Researcher: The target is a TRAM domain-containing protein from Bacillales, possibly just one domain of it, and the binder is a nanobody.

Target: MVKTGQTVPLKIKRLGINGEGIGYFKRLIIFVPYALPKEEVLVKITKATPRYAEGELIKVKKTSKDRVVAPCPVYYECGGCQLQHLA

Starting design: QVQLQESGGGLVQAGGSLRLSCAASGSDETFDFMDWDRQAPGKQRELVATIDDDGDADYADSVKGRFTISRDNAKNTVYLQMNSLKPEDTAVYYCNALLLDYYNRLYDYWGQGTQVTVSS

A model of the two together, with the target as the first chain:
């Protein structure tokens, strides 16, 4: 089980219906907005339950070919530029 | 309608081996995780081993090197090979499957359990 504030490494497997990245950590499903499939990321846990967690994307260690440079300079901090990272 | 059915439990002497199986019926979906948990008398249920849909496994420290989890996604079946069994492994073993569907609905399914008893 993870704790809020914990940093975990994560490989993103797919997108959820709302465009968020979905990855696995041990027995947990972790939702990570703005992460793309096949990316390897560092995630700060913001909500934790026994079977799922939500996380904030801290760093993209291995990027997707589909990632584009977002025109919004606060893209990773504010959430106001949703889905601009997709090609 | 999704049902998990464990099998392979029983009585075994210390140092022996058992192989547990758990078949899922009622869904064609590949589960995100299939796990084995166990509960010994007077203790809380604990994770033994977990395996994701790509076959990446993780284990409790108490069973590392002795137990191996595997799965067959075509059969929706998870296995636990238990070697070098100790009396401390005596417990009811539960199969668990976790599914996140297309609509982000989370389903957490549990089997009824199978008894493993390790005699000294």
């Amino acid at each position: 089980m993870v704790k809020t504030g914990q940093t975990v490494p994560l490989k993103i497997k797919r997108l959820g219906i709302n465009g968020e990245g979905i990855g696995y950590f041990k027995r947990l499903i972790i939702f990570v907005p703005y992460a793309l499939p096949k990316e390897e990321v560092l995630v700060k846990i913001t909500k934790a339950t026994p079977r799922y967690a939500e996380g904030e994307l801290i760093k993209v260690k291995k990027t997707s070919k589909d990632r584009v440079v977002a025109p919004c300079p606060v893209y990773y901090e504010c959430g106001g530029c949703q889905l601009q990272h997709l090609a | 309608q999704v049902q998990l059915q464990e099998s392979g439990g029983g009585l075994v002497q210390a140092g022996g081996s058992l192989r547990l199986s758990c078949a899922a019926s009622g869904s064609d979906e590949t589960f995100d995780f299939m796990d084995w948990d166990r509960q010994a008398p007077g203790k809380q249920r604990e994770l033994v081993a977990t395996i994701d849909d790509d076959g990446d496994a993780d284990y409790a420290d108490s069973v590392k090197g002795r137990f191996t989890i595997s799965r067959d996604n075509a059969k929706n079946t998870v296995y636990l090979q238990m070697n070098s069994l100790k009396p401390e492994d005596t417990a009811v073993y539960y199969c668990n499957a976790l599914l996140l569907d297309y609509y982000n609905r989370l389903y957490d399914y549990w089997g009824q359990g199978t008894q493993v008893t390790v005699s000294s």

Numbering runs sequentially along each chain. How does this design sit?

Modeller: All structures and outcomes here are model predictions, and experiments might show otherwise. The binder's acidic residues face a basic surface: Asp32 pairs with target Arg14, Asp53 and Asp54 with Lys13, Asp35 and Asp37 with Arg27, and Asp35 and Asp108 with Arg51. In CDR1, Phe33 lies across target Tyr24 and residues 26 to 29. CDR3 covers a hydrophobic patch, with Leu100 against target Ile22, Ile29 and Phe31.

Researcher: What happens with Asp52 to Leu and Leu106 to His?

Modeller: This variant scores far below the starting design, our reference. Asp52 in CDR2 rests on target Tyr24, and Leu106 in CDR3 on target Tyr52. With both replaced, there is no reliable binding pose, and either mutation could be responsible.

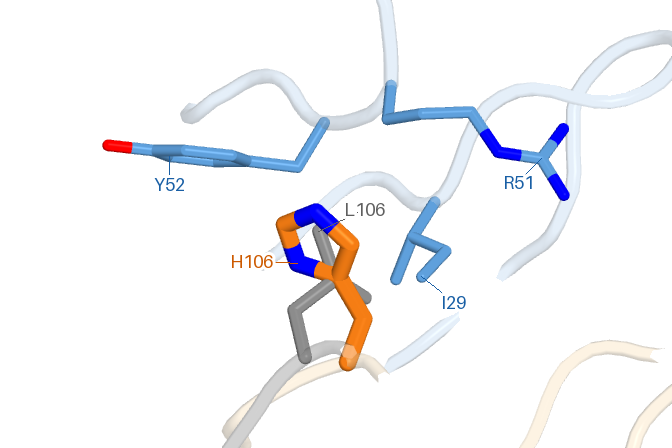
Leu106 to His near target Ile29, Arg51 and Tyr52, with the old side chain gray, the new one orange and target residues blue. The close-ups each come from a single predicted structure, whose polar contacts are dashed; some don't hold up in repeat predictions, and the text doesn't count them.

Researcher: And Asp52 to Tyr with Tyr103 to His?

Modeller: It comes out far behind in the prediction, with no dependable placement. A ring may be too bulky beside target Tyr24, or histidine may cover target Ile17 less well than Tyr103 in CDR3 does.

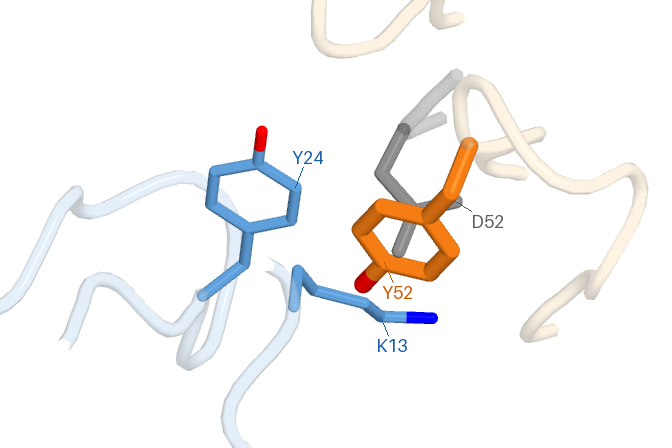
Asp52 to Tyr, with target Lys13 and Tyr24.

Researcher: What about Asp58 to Tyr and Asn104 to Asp?

Modeller: That scores above the reference and replaces it. In CDR2, Asp58 only grazes target Lys26, whereas tyrosine packs against it. In CDR3, Asn104 touches target Ile17 and hydrogen-bonds to Glu20. Aspartate bonds to the Ile17 backbone instead and adds contact with Gly16 and Phe31. These gains may outweigh its charge sitting near Glu20, though neither mutation can claim the credit alone.

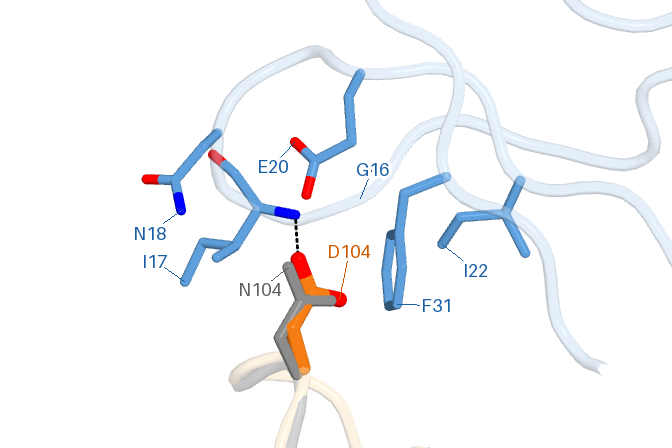
Asn104 to Asp among target Gly16, Ile17, Glu20 and Phe31.

Researcher: Asn96 to Trp with Leu100 to Val?

Modeller: The variant scores far below the reference and has no convincing pose. Asn96, in CDR3, hydrogen-bonds to target Arg27 and Arg51, a role tryptophan probably cannot fill. Valine may also be too short to span the hydrophobic patch as Leu100 does.

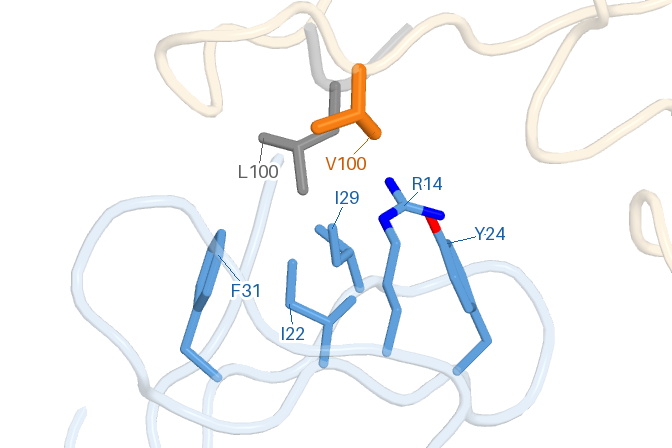
Leu100 to Val near target Ile22, Ile29 and Phe31.

Researcher: How do Tyr58 to His and Leu100 to Phe fare?

Modeller: They come out far behind in the prediction, and the binder's position is uncertain. Phenylalanine is hydrophobic, but its rigid ring may not fit where leucine does. The Tyr58 contact with target Lys26 is disturbed too, so the cause stays open.

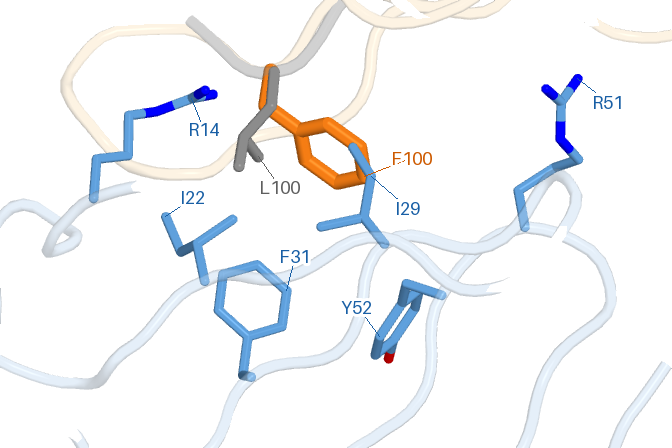
Leu100 to Phe near target Ile22, Ile29 and Phe31, with the variant overlaid on the earlier pose.

Researcher: Leu98 to Glu with Tyr102 to Phe?

Modeller: This pair in CDR3 also scores far below the reference, without a trustworthy pose. Leu98 touches target Arg51 but also Ile29, so glutamate may be burying a charge against a nonpolar surface. Tyr102, which lies on target Ile17, loses only its hydroxyl, but an effect there cannot be excluded.

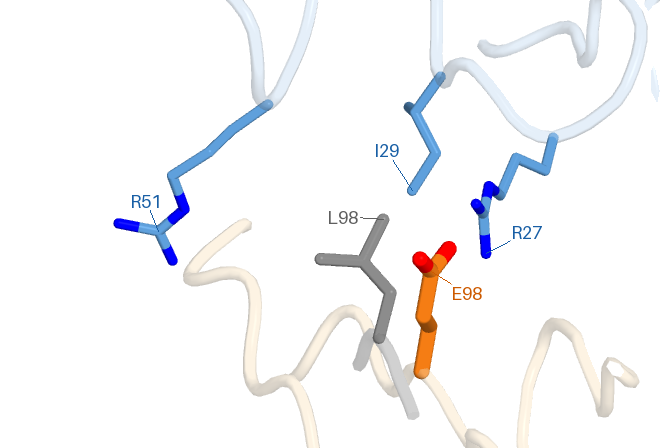
Leu98 to Glu beside target Arg27, Ile29 and Arg51.

Researcher: What do Asp32 to Gln and Phe33 to Met do?

Modeller: The variant comes out behind in the prediction. Gln32 still touches target Tyr24 but loses the hydrogen bond to it, the Arg14 salt bridge and the Ile29 contact. Met33 reaches only Tyr24 and Arg27, missing Lys26, Leu28 and Ile29. The binder's CDR2 aspartates rearrange their pairings with Lys13 and Arg14, apparently without making up the loss.

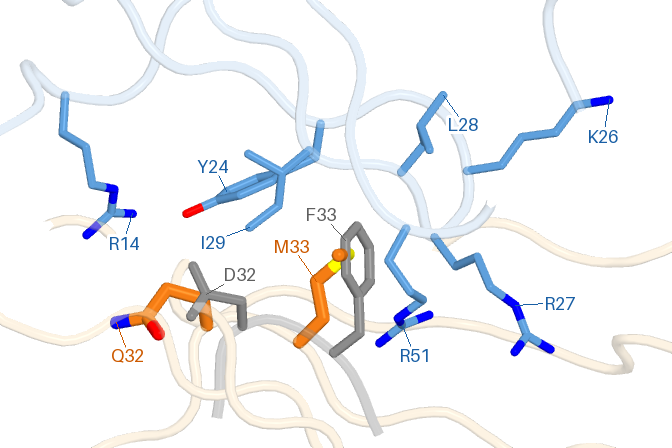
Phe33 to Met and Asp32 to Gln, with target Arg14, Tyr24, Arg27 and Ile29.

Researcher: Gly55 to Leu with Asp108 to Glu?

Modeller: This one scores above the reference, and both mutations carry forward. Position 55 in CDR2 makes no consistent target contact with either residue. Glu108 in CDR3 keeps the salt bridge to target Arg51, while binder Asn96 loses its bond to Arg27. Glutamate's longer reach might help, but the contacts do not explain the gain.

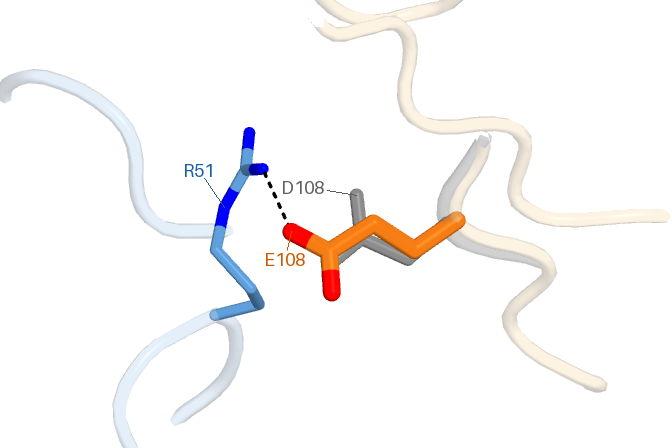
Asp108 to Glu beside target Arg51.

Researcher: And Tyr58 to Asp with Leu100 to Asp?

Modeller: That comes out far behind in the prediction, with no reliable pose. Tyr58's packing on target Lys26 is given up, but the starting design docks with Asp58. The likelier problem is a charge at position 100, facing target Ile22, Ile29 and Phe31.

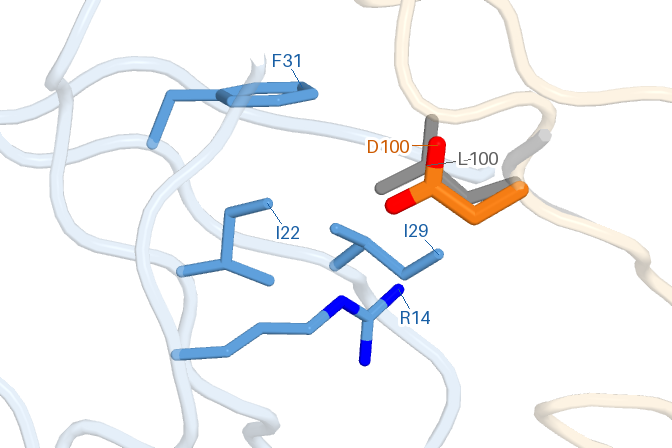
Leu100 to Asp near target Ile22, Ile29 and Phe31, with the variant superimposed on the earlier pose.

Researcher: Glu108 to Leu on its own?

Modeller: It scores below the reference. The salt bridge to target Arg51 disappears, and leucine hardly reaches that residue. Since aspartate and glutamate both form the bridge, negative charge seems to be what this position contributes.

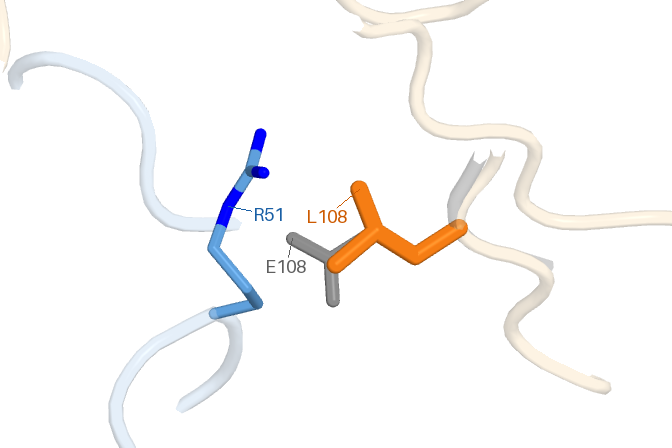
Glu108 to Leu next to target Arg51.

Researcher: What about Asn96 to Leu?

Modeller: The prediction has it coming out far behind. Leucine is similar in size but cannot hydrogen-bond to target Arg51, and it merely brushes Arg27. Binder Asp35 also loses its Arg51 bridge, and Asp32 and Phe33 each lose a packing contact. Asn96 seems to help organize this polar cluster.

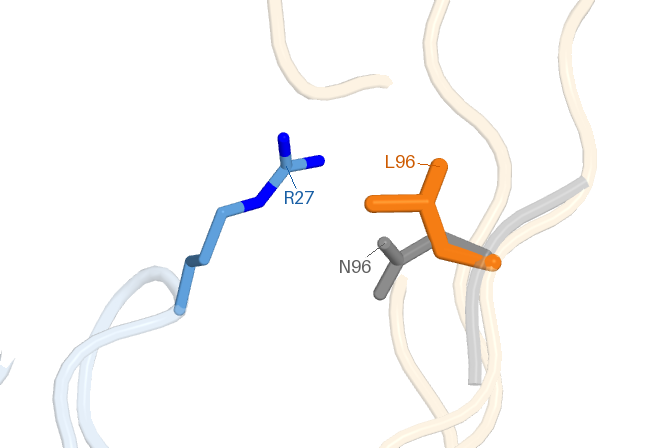
Asn96 to Leu near target Arg27, with the old binder overlaid on the new pose.

Researcher: Asp53 to Ser with Leu98 to Ile?

Modeller: Together they score far below the reference. Ser53 loses the salt bridge to target Lys13 and the hydrogen bond to Tyr24, although binder Asp52 and Asp56 pick up Lys13. Ile98 still touches target Arg51 but misses Ile29, perhaps because it branches closer to the backbone. Either loss could matter.

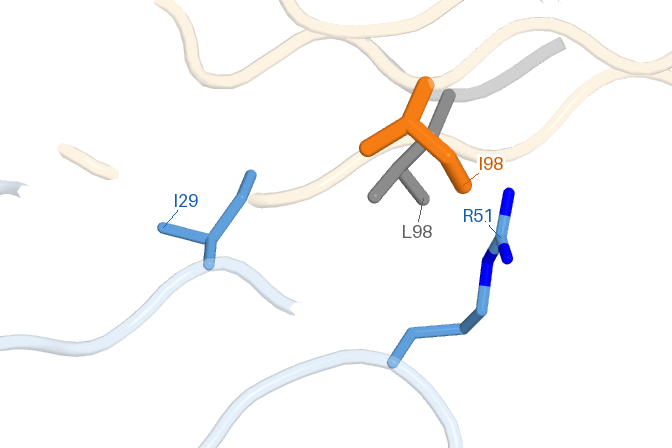
Leu98 to Ile, with target Ile29 and Arg51.

Researcher: How does Asp104 to His do?

Modeller: It comes out far behind in the prediction. Histidine keeps the contacts with target Gly16, Ile17 and Phe31, including the backbone bond, and replaces the like-charge approach to Glu20 with a hydrogen bond. However, binder Leu100 loses target Ile22. The larger ring may shift CDR3 on the hydrophobic patch, so a better-looking local contact can mislead.

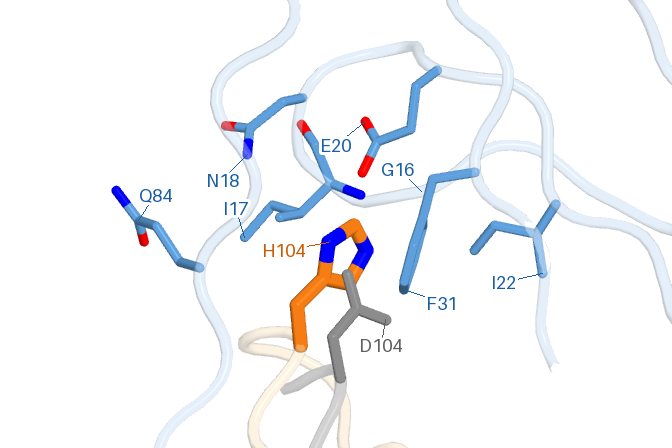
Asp104 to His among target Gly16, Ile17, Glu20, Ile22 and Phe31.

Researcher: Leu106 to Pro?

Modeller: This scores far below the reference, and no credible pose emerges. Proline removes the leucine that rests on target Tyr52. It also restricts the backbone and lacks an amide hydrogen, so it may distort CDR3.

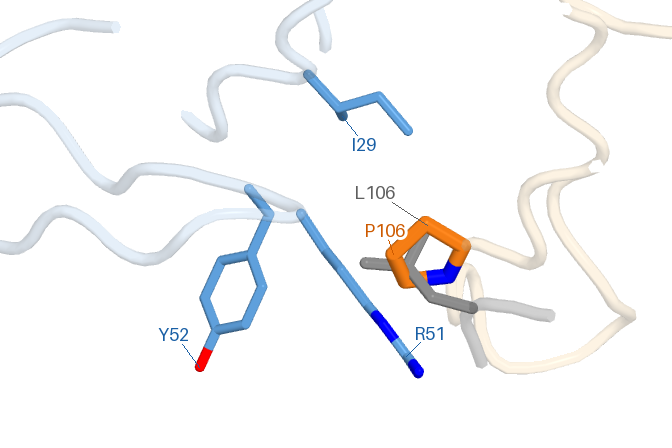
Leu106 to Pro near target Ile29, Arg51 and Tyr52.

Researcher: And Phe33 to Trp?

Modeller: The variant comes out far behind in the prediction. The pose shifts, and tryptophan keeps target Tyr24 and Ile29 but trades Lys26, Arg27 and Leu28 for Lys13. Binder Asp32 also moves to Lys13, leaving Arg14 and Tyr24. The larger ring seems not to fit phenylalanine's site.

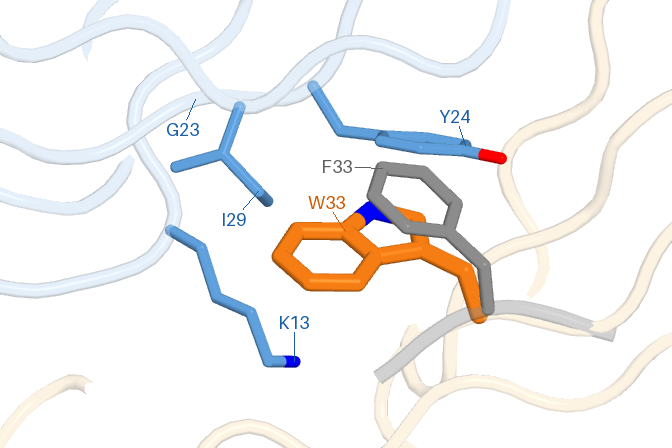
Phe33 to Trp near target Lys13, Tyr24 and Ile29, with the old binder superimposed on the new pose.

Researcher: What about Asp52 to Asn?

Modeller: It scores above the reference and is kept. Both residues rest on target Tyr24, so that contact does not explain the gain. Asparagine may ease repulsion among the CDR2 aspartates while preserving size and polarity. Leucine and tyrosine also remove the charge, but they differ in shape and each comes with a second mutation.

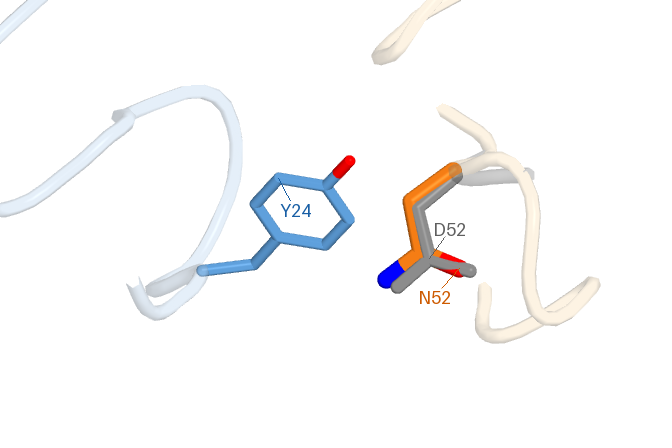
Asp52 to Asn against target Tyr24.

Researcher: Which design is best overall?

Modeller: That one, which carries Asp52 to Asn, Gly55 to Leu, Asp58 to Tyr, Asn104 to Asp and Asp108 to Glu. It scores far above the starting design, with a confidently predicted interface.

Final design: QVQLQESGGGLVQAGGSLRLSCAASGSDETFDFMDWDRQAPGKQRELVATINDDLDAYYADSVKGRFTISRDNAKNTVYLQMNSLKPEDTAVYYCNALLLDYYDRLYEYWGQGTQVTVSS

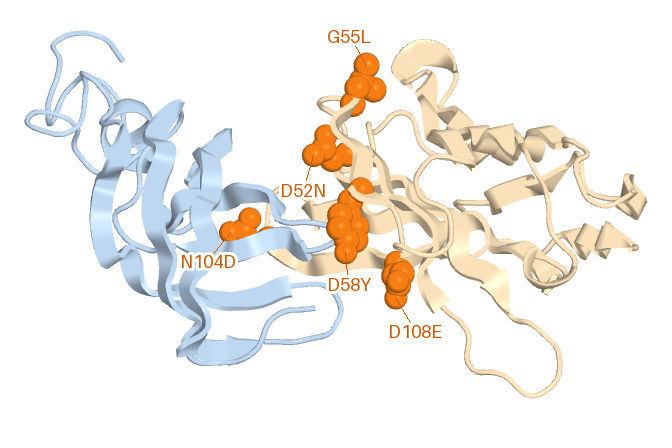
The final complex, with the target pale blue, the binder pale orange and side chains that differ from the start as orange spheres.

Researcher: So what does this target want from a binder?

Modeller: The predictions favor acidic side chains around closely fitted hydrophobic ones. Binder positions 32, 35, 37, 53, 54 and 108 supply negative charge to target Lys13, Arg14, Arg27 and Arg51, and Asn96 adds a hydrogen bond within that network. Phe33 covers target Tyr24 through Ile29, leucines 98, 100 and 106 meet Ile22, Ile29, Phe31 and Tyr52, and tyrosines 102 and 103 lie on Ile17. A small neutral amide suits position 52. Tyr58 with Asp104, and Leu55 with Glu108, are favored as pairs.

Single mutations argue against larger rings at 33 and 104, leucine at 96 or 108, and proline at 106. Paired mutations suggest, less firmly, keeping the aspartates at 32 and 53 and avoiding charge or a change of shape at 98 and 100.